The starting design was a nanobody (VHH) of 121 residues, modelled against two helices and a neighbouring loop of the nucleotide-binding protein Cj0374 from Campylobacter jejuni. Every structure and effect described here was predicted, and none was measured.

Target sequence: MASEHSFDISAALDKQELKNAFEQAKKELDSRYDLKGIKCEIDLSEKESIFKLSSSSEGKLDVLKDIVISKLIKRGINPKAIKELSRESGAMFRLNLKANDAIDSENAKKINKVIKDSKLKVNSSIRGEEIRVAAKQIDDLQAVMKLVKELDLELNISFKNLK

Starting nanobody: EVQLLESGGGEVQPGGSLRLSCAASGFTFSKLIMSWYRQAPGKQREWVSTILPSGVPTYAESVKGRFTISRDNAKNTLYLQMSSLRAEDTAVYYCAAIVYSLRSGDVNTYWGQGTLVTVKP

Backbone model:
Amino acid sequence: MASEHSFDISAALDKQELKNAFEQAKKELDSRYDLKGIKCEIDLSEKESIFKLSSSSEGKLDVLKDIVISKLIKRGINPKAIKELSRESGAMFRLNLKANDAIDSENAKKINKVIKDSKLKVNSSIRGEEIRVAAKQIDDLQAVMKLVKELDLELNISFKNLK
Amino acid sequence: EVQLLESGGGEVQPGGSLRLSCAASGFTFSKLIMSWYRQAPGKQREWVSTILPSGVPTYAESVKGRFTISRDNAKNTLYLQMSSLRAEDTAVYYCAAIVYSLRSGDVNTYWGQGTLVTVKP
Repeated sequence: MASEHSFDISAALDKQELKNAFEQAKKELDSRYDLKGIKCEIDLSEKESIFKLSSSSEGKLDVLKDIVISKLIKRGINPKAIKELSRESGAMFRLNLKANDAIDSENAKKINKVIKDSKLKVNSSIRGEEIRVAAKQIDDLQAVMKLVKELDLELNISFKNLK
Repeated sequence: EVQLLESGGGEVQPGGSLRLSCAASGFTFSKLIMSWYRQAPGKQREWVSTILPSGVPTYAESVKGRFTISRDNAKNTLYLQMSSLRAEDTAVYYCAAIVYSLRSGDVNTYWGQGTLVTVKP
């Protein structure tokens, strides 16, 4: 007889929402008067969830970043999940922004530590890029959800598969 | 910069009650996991109770039903209401605040100086 409840902690991002944010950013880029005459490009590697920004002007990279971040926020994506992966100088200045869409080992350790320190009667386990939390009492699972949301992690955290 | 200060310890008869307080400063108190620990002479420090930022409490089996942990986020104060005290509850009681660093992933535990509870036989 199954007597336990569980849910999954996920940092997965909705790929369609990333694509929607990207398309909105390109539309704003094309309409920006203050970028007229400056070579600027925003691209998305959908497979890697990397926004690739480039400009002939180094100072405009941060403008492009702000455009992308504003559209991600509008699409309900936590901007803290977006990290600068690299900045490069050359004939074009380049900025790559990684949209973190998985719980890496560092964040998994933080989450597991918090759950352990809560002293709630729960078990957590790493399942690929997610964390499964199991408990005999649903109230303990709900307490874990509240606790994890309050950690202000640099991830777009969601809770899935509550059963 | 950060400080935890326990108070409220003392002597009590078996079956008696005490209320411990822990005043916190230098923290964003409402976001902390707060705990009580205790250490009897010659024993290892043991966990007593924890309260989450949400107010959800947990208790060690040895104190469940007798101790009540609570927090007042407006006063940055943690409490432990102890009742039905027994001789085995005699210990120095410590307040602990658990702080997580988002940058390093480090977990830092801050401890108070402790307050002595003696349950007379």

Residues were numbered sequentially along each chain, without an antibody numbering scheme. In the binder's CDR1, Ile33 rested on target Leu147. In CDR2, Leu52 lay against target Ser118 and Leu120, and Val56 against target Ala143. Framework residues Trp47, Thr50 and Thr58 gathered around Lys119 in the target's loop, while Glu61 formed a salt bridge with target Lys121, which also lay near binder Lys64. From CDR3, Ile98 met target Asp117, Tyr100 covered target Val114 and Leu151, Leu102 reached target Asp152 and Leu153, and Val107 touched target Lys113. Each mutant was made from the best design so far, the incumbent, and compared with it.

## Mutant 1: positions 30 and 58

Swapping Ser30 to Lys and Thr58 to Asn was predicted to be damaging. Ser30 in CDR1 had no lasting contact, whereas Thr58 had leaned on target Lys119 and Leu120. Asparagine lacks threonine's methyl group and may have fitted that loop less well, but the mutant could not be placed reliably, and neither swap could be blamed separately.

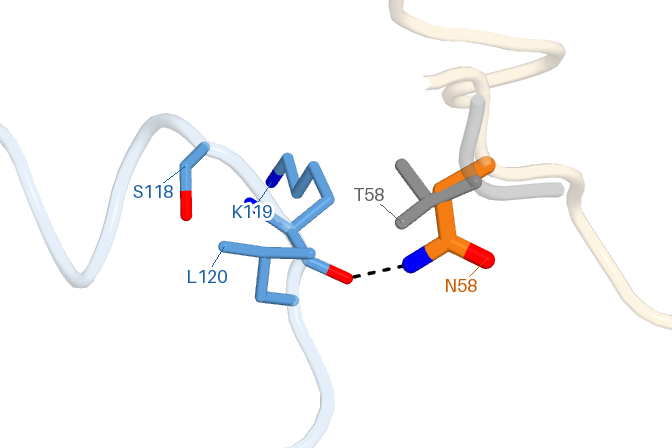
Thr58 to Asn near target Ser118, Lys119 and Leu120, with the old side chain gray, the new one orange and target residues blue. In every panel, a dashed line is a polar contact in that particular model; some don't hold up in repeat predictions, and the text doesn't count them.

## Mutant 2: positions 52 and 104

Leu52 to Tyr, together with Ser104 to Asn, gave a large predicted loss. Ser104 in CDR3 had no settled partner, so suspicion fell on replacing the leucine beside target Ser118 and Leu120 with a bulky ring. The new binding geometry was too uncertain to confirm this.

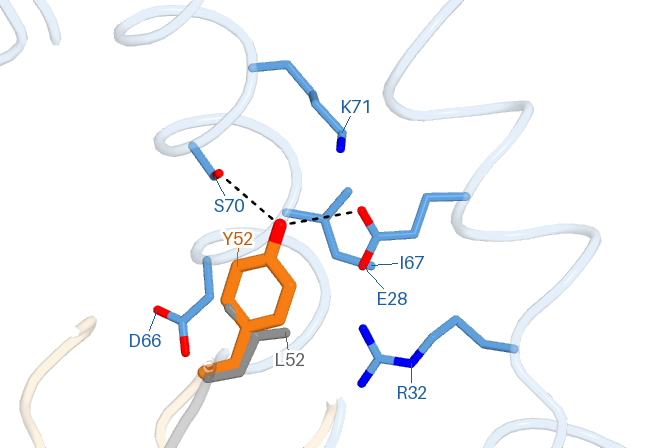
Leu52 to Tyr, with the incumbent laid onto the new pose near target Glu28, Arg32 and Asp66.

## Mutant 3: position 56

The swap of Val56 to Phe was predicted to be neutral, and the incumbent stayed. This CDR2 side chain exchanged target Ala143 for Leu120, another nonpolar partner. Elsewhere the binder gained contacts with target Lys146 and Lys110, but lost the Glu61 salt bridge and some CDR3 packing, and its Asp106 approached the like-charged target Glu106. These changes may have cancelled out.

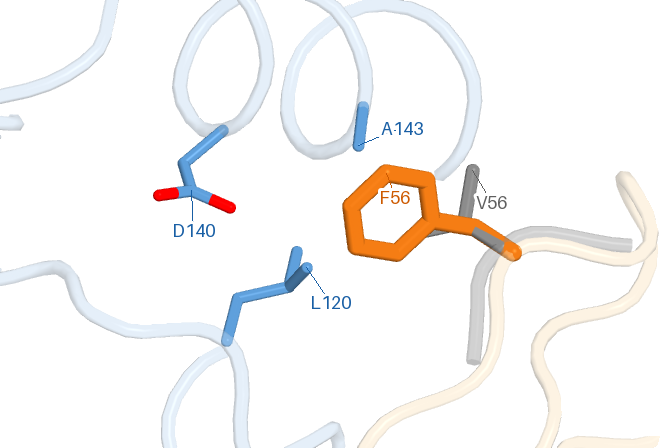
Val56 to Phe beside target Leu120, Asp140 and Ala143.

## Mutant 4: position 100

Tyr100 to Trp was predicted to be tolerated, without advantage, and was not kept. The larger CDR3 ring retained target Val114 and Leu151 and also reached Lys110, Ile111 and Leu153. The surrounding interface made the same exchanges as in mutant 3. Covering more of the target from this position did not by itself make a better design.

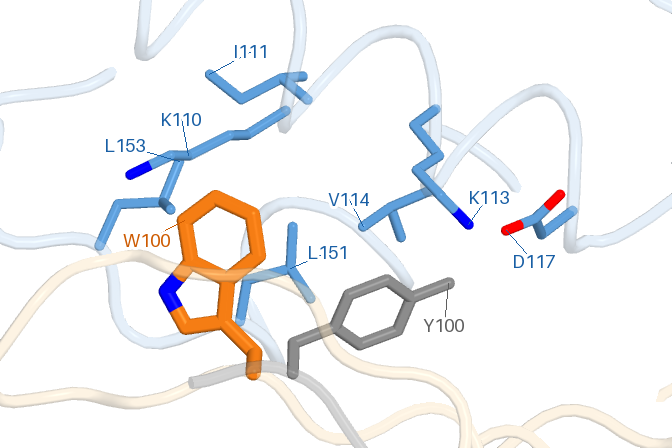
Tyr100 to Trp among target Lys110, Ile111, Val114, Leu151 and Leu153.

## Mutant 5: positions 58 and 102

Combining Thr58 to Phe with Leu102 to Tyr produced no clear predicted gain or loss, leaving the incumbent in place. Binder Phe58 lay on target Leu120 and Ala143, having left Lys119. Binder Tyr102 gave up the leucine's partners, hydrogen bonded to target Asn107 and touched target Glu154 and Leu155. The whole nanobody shifted, drawing its Leu52 from target Ser118 and Leu120 to Glu150, so the two rings appeared to support a different arrangement of similar merit.

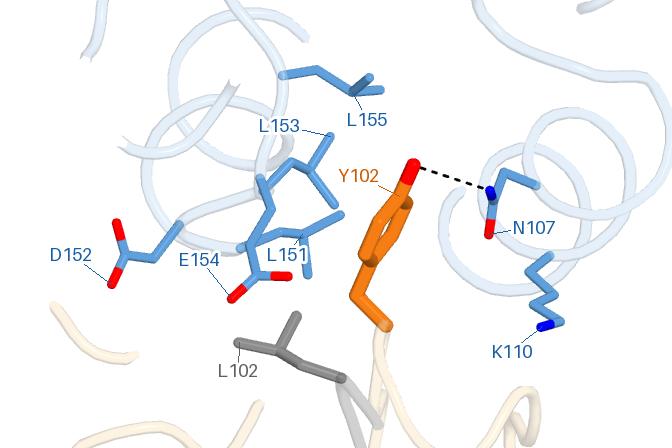
Leu102 to Tyr near target Asn107 and the stretch from Leu151 to Leu155.

## Mutant 6: positions 102 and 103

Leu102 to Asn with Arg103 to Glu was computed to be favorable, and this mutant became the incumbent. Where leucine had rested against target Asp152 and Leu153, Asn102 hydrogen bonded to the backbone of target Leu151 and Asp152. A small amide suits exposed main chain, which offered a plausible explanation. Binder position 103 held no persistent contact before or after, but its charge reversal could have acted at a distance, so the credit belonged to the pair of CDR3 swaps.

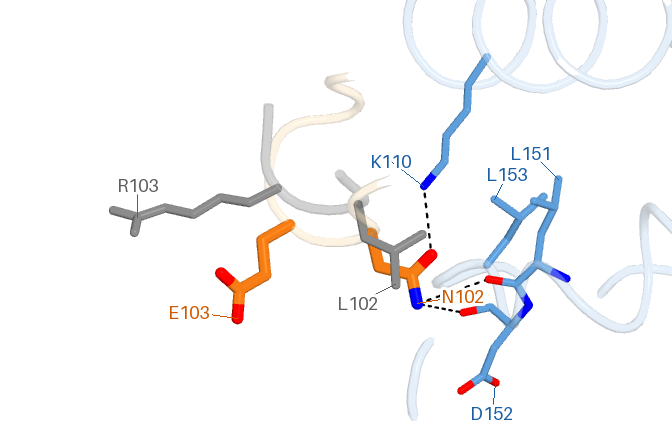
Leu102 to Asn and Arg103 to Glu, with target Lys110, Leu151, Asp152 and Leu153.

## Mutant 7: positions 33 and 58

The swaps Ile33 to Leu and Thr58 to Tyr were predicted to destabilize the complex severely. The original residues had engaged target Leu147 and the loop at Lys119 and Leu120, respectively, and no dependable arrangement emerged for their replacements. Since a ring at binder position 58 had been tolerated in mutant 5, the altered branching at 33 was a possible cause, although neither swap was isolated.

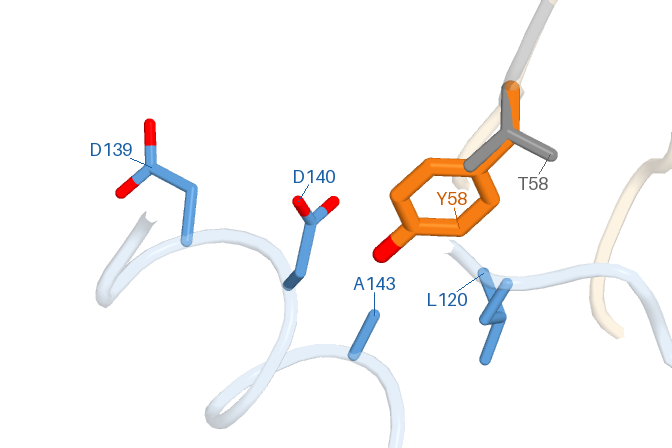
Thr58 to Tyr, with the incumbent overlaid on the new pose near target Leu120, Asp139, Asp140 and Ala143.

## Mutant 8: position 52

On its own, Leu52 to Tyr was predicted to be strongly deleterious. With the leucine gone from target Ser118 and Leu120, the nanobody again lacked a well-defined position. This swap was therefore probably enough to explain mutant 2 as well. The site seemed to need leucine's shape, which a long, rigid ring with a polar tip could not reproduce.

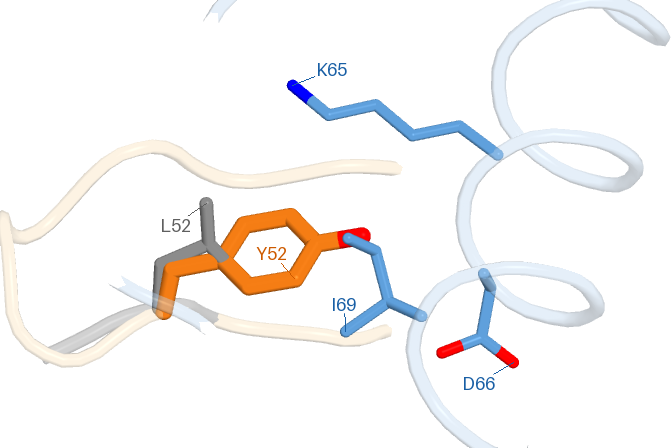
Leu52 to Tyr, with the incumbent superimposed on the new pose near target Lys65, Asp66 and Ile69.

## Mutant 9: positions 30 and 53

A predicted gain followed from Ser30 to Lys and Pro53 to Leu, and both were carried forward. Proline in CDR2 had only grazed target Leu147 and Glu150, whereas Leu53 settled against Glu150. Binder Lys30 hydrogen bonded to the backbone of that same glutamate, engaging a previously idle position.

More of CDR1 joined in, with Leu32 meeting target Glu150 and Ile33 adding target Val114 and Ser118, while binder Tyr100 released Val114. Together the swaps appeared to seat CDR1 more fully across both helices.

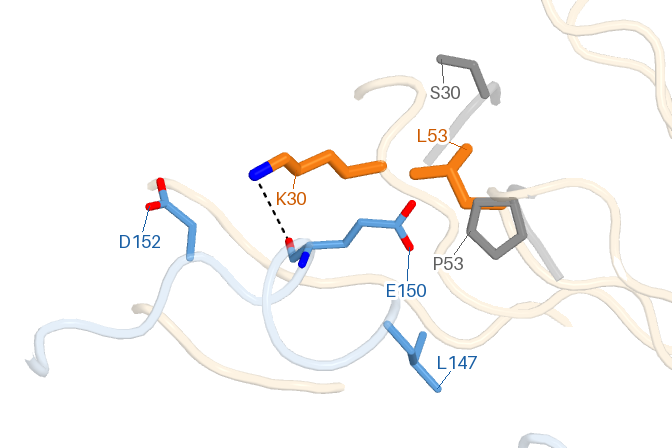
Pro53 to Leu and Ser30 to Lys beside target Leu147, Glu150 and Asp152.

## Mutant 10: positions 52 and 58

Leu52 to Ile with Thr58 to Asn was computed to be highly unfavorable. Binder Ile52 kept target Ser118 but traded Leu120 for Leu147, and binder Asn58 replaced threonine's packing with a hydrogen bond to the backbone of target Lys119. Other hydrogen bonds appeared, yet CDR1 lost its hold on target Glu150 and Val114. The new polar contacts apparently could not repay the disturbed fit, whichever swap caused it.

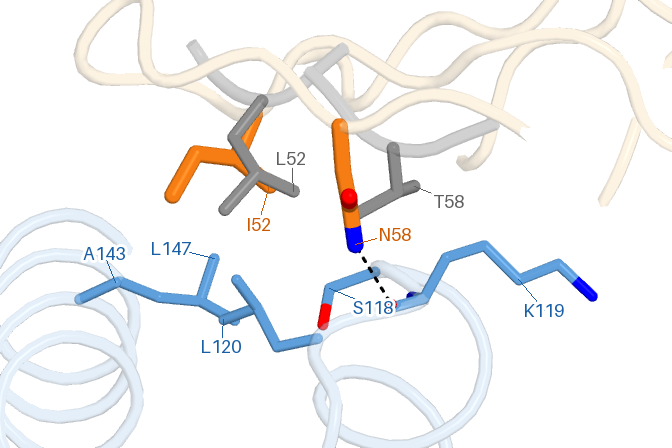
Leu52 to Ile and Thr58 to Asn, with target Ser118, Lys119, Leu120 and Leu147.

## Mutant 11: positions 53 and 99

Returning Leu53 to Pro while swapping Val99 to Ala brought a predicted loss. Neither residue at CDR3 position 99 engaged the target consistently. The proline lay against target Leu147 and Glu150, and binder Tyr100 gained target Lys110 and Leu153, but the CDR1 contacts with target Glu150 and Val114 disappeared. This pointed toward position 53 without excluding an effect of the alanine.

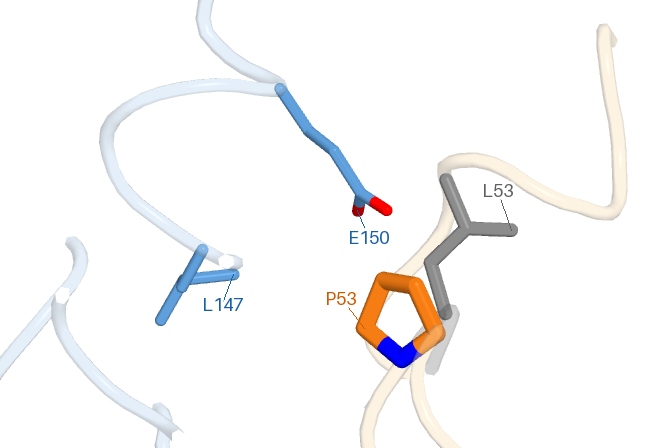
Leu53 to Pro next to target Leu147 and Glu150.

## Mutant 12: positions 33 and 100

Ile33 to Pro and Tyr100 to Leu were together predicted to be very damaging. In the incumbent, Ile33 spanned target Val114, Asp117, Ser118 and Leu147, while Tyr100 touched target Leu151 and hydrogen bonded to the backbone there and at Asp152. The mutant had no trustworthy placement. Proline could have removed central packing and distorted CDR1, but this pair alone could not separate that from the loss of tyrosine.

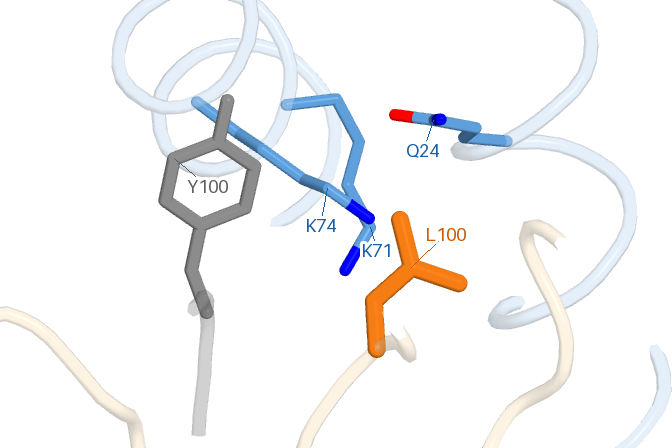
Tyr100 to Leu, with the incumbent laid onto the new pose near target Gln24, Lys71 and Lys74.

## Mutant 13: positions 52 and 53

Swapping Leu52 to Phe and Leu53 to Lys was predicted to destabilize the complex greatly. The two CDR2 leucines had covered target Ser118, Leu120 and Glu150. Lysine might have been expected to pair with the glutamate, but no reliable geometry supported this. The result fitted a poor tolerance of rings at binder position 52, though the lysine may have contributed.

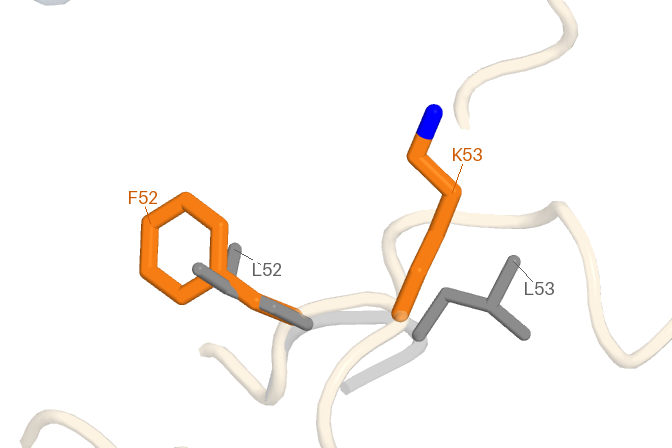
Leu52 to Phe and Leu53 to Lys, with the incumbent overlaid on the new pose and no target residue close enough to draw.

## Mutant 14: positions 33 and 52

Ile33 to Lys with Leu52 to Tyr led to a heavy predicted loss. Both swaps removed aliphatic side chains from around target Ser118, and the binding mode became uncertain. Burying a charge near target Val114 and Leu147 would probably be costly, but the tyrosine had been harmful alone, so little could be concluded about the lysine.

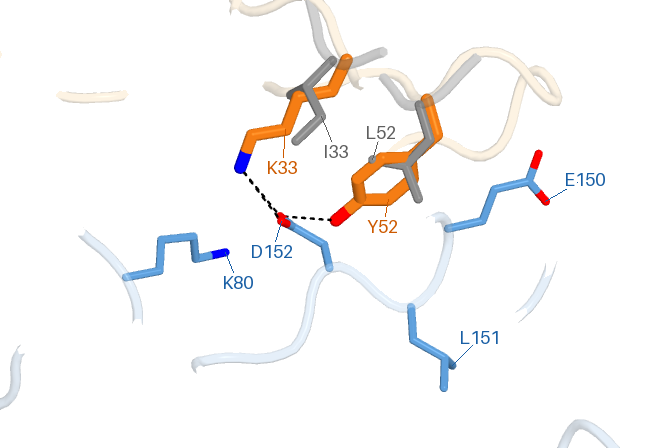
Ile33 to Lys and Leu52 to Tyr, with the incumbent superimposed on the new pose near target Lys80, Glu150, Leu151 and Asp152.

## Mutant 15: position 53

The single swap of Leu53 to Pro was predicted to be deleterious. Proline made only glancing contact with target Leu147 and Glu150. Binder Lys30 and Leu32 let go of target Glu150, and binder Ile33 lost target Val114. This isolated the value of Leu53, which seemed to support the neighbouring CDR1 as well as making its own contact. Lys30 did not sustain that arrangement without it.

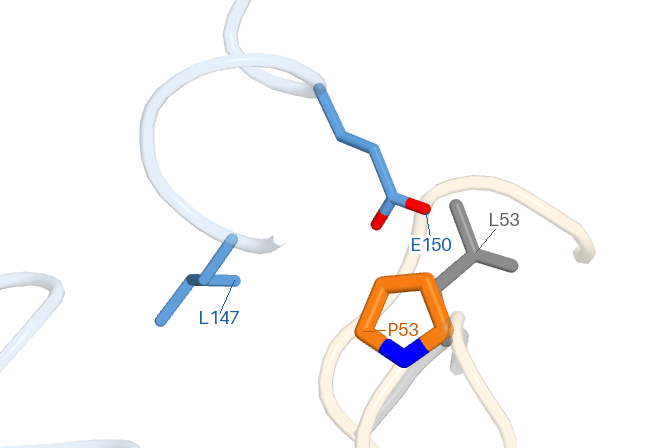
Leu53 to Pro, shown with target Leu147 and Glu150.

## Mutant 16: positions 52 and 106

Leu52 to Val, paired with Asp106 to Arg, was computed to be strongly unfavorable. The shorter valine still reached target Ser118 and Leu120, but the nanobody moved and CDR1 parted from target Glu150 and Val114. In CDR3, Asp106 had brushed target Lys110, whereas arginine found no stable partner. Either the shortened side chain or a positive charge near that lysine could have prompted the movement.

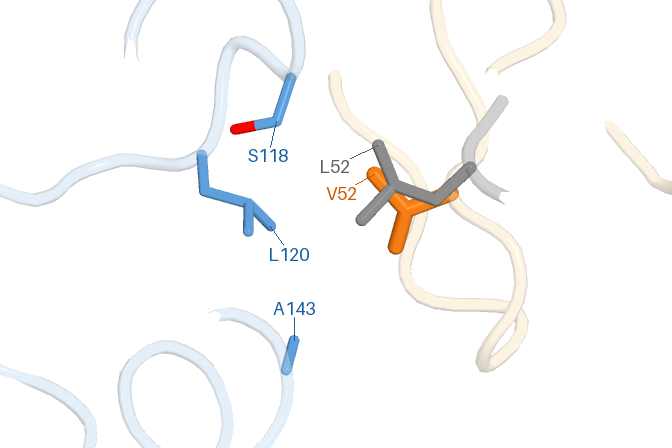
Leu52 to Val beside target Ser118, Leu120 and Ala143.

## Mutant 17: position 100

Tyr100 to Leu alone was predicted to be advantageous, giving a new incumbent. Leucine preserved the nonpolar contact with target Leu151 but gave up the hydrogen bonding to the backbone of target Leu151 and Asp152. The contacts did not explain the improvement, though they indicated that this bonding was dispensable. The result also implicated Ile33 to Pro as the likely source of the damage in mutant 12.

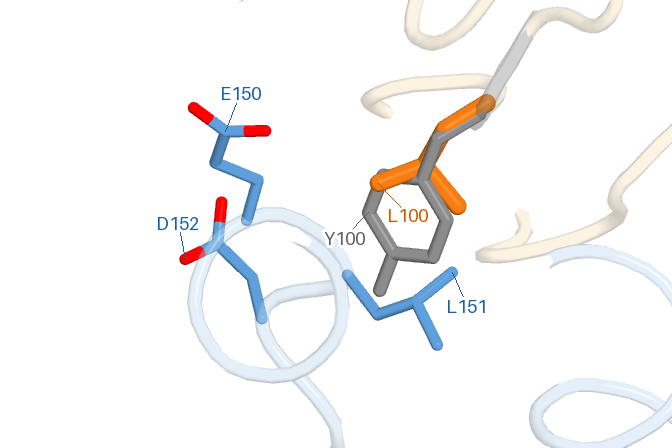
Tyr100 to Leu near target Glu150, Leu151 and Asp152.

## Mutant 18: position 98

Changing Ile98 to Tyr was predicted to be severely damaging, and the swap was discarded. The isoleucine, near the base of CDR3, had lain against target Asp117. There may have been too little room for a ring against that helix, but the mutant's position was too doubtful to show it.

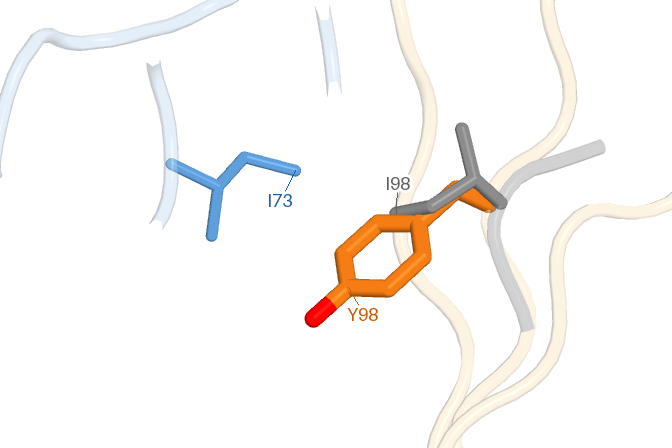
Ile98 to Tyr, with the incumbent laid onto the new pose near target Ile73.

## The resulting design and the target's preferences

The best design overall was mutant 17, a large predicted gain over the start. It carried Ser30 to Lys, Pro53 to Leu, Tyr100 to Leu, Leu102 to Asn and Arg103 to Glu, and its interface was modelled with confidence.

Final nanobody: EVQLLESGGGEVQPGGSLRLSCAASGFTFKKLIMSWYRQAPGKQREWVSTILLSGVPTYAESVKGRFTISRDNAKNTLYLQMSSLRAEDTAVYYCAAIVLSNESGDVNTYWGQGTLVTVKP

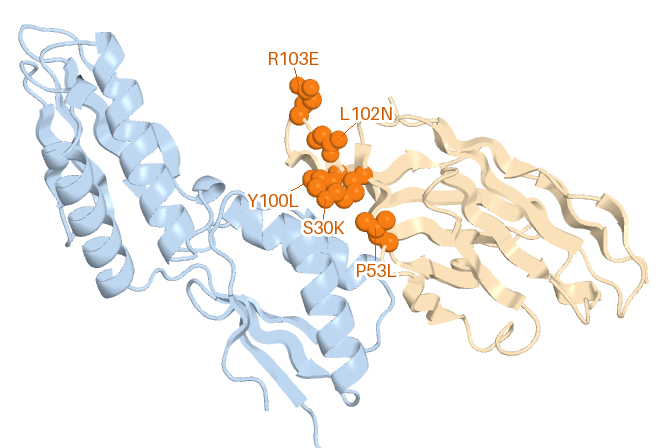
The final complex, with the target pale blue, the binder pale orange and side chains that differ from the start as orange spheres.

The predictions favored a binder with a closely fitted aliphatic centre: Ile33 across target Val114, Asp117, Ser118 and Leu147, Leu52 on target Ser118 and Leu120, and Ile98 on target Asp117. Beside this centre, they preferred leucine to proline at binder position 53, where it joined Lys30 and Leu32 around target Glu150, and leucine to tyrosine at position 100, against target Leu151. Framework residues Trp47, Thr50 and Thr58 held target Lys119, while binder Gly105, Val107 and Thr109 engaged target Lys110 and Lys113 between them. The binder's polar pair Asn102 and Glu103 was also favored, although the asparagine's hydrogen bonds were not among the final contacts.

The predictions argued most strongly against disturbing the centre. Every mutant altered at binder position 33, 52 or 98 suffered a large computed loss, even with conservative replacements, although only the tyrosines at 52 and 98 were tested alone. Larger rings at 56, 58, 100 and 102 were at best neutral. Overall, the models favored keeping the central side chains exactly as they were and adding contacts around target Glu150, with CDR1 seated across both helices.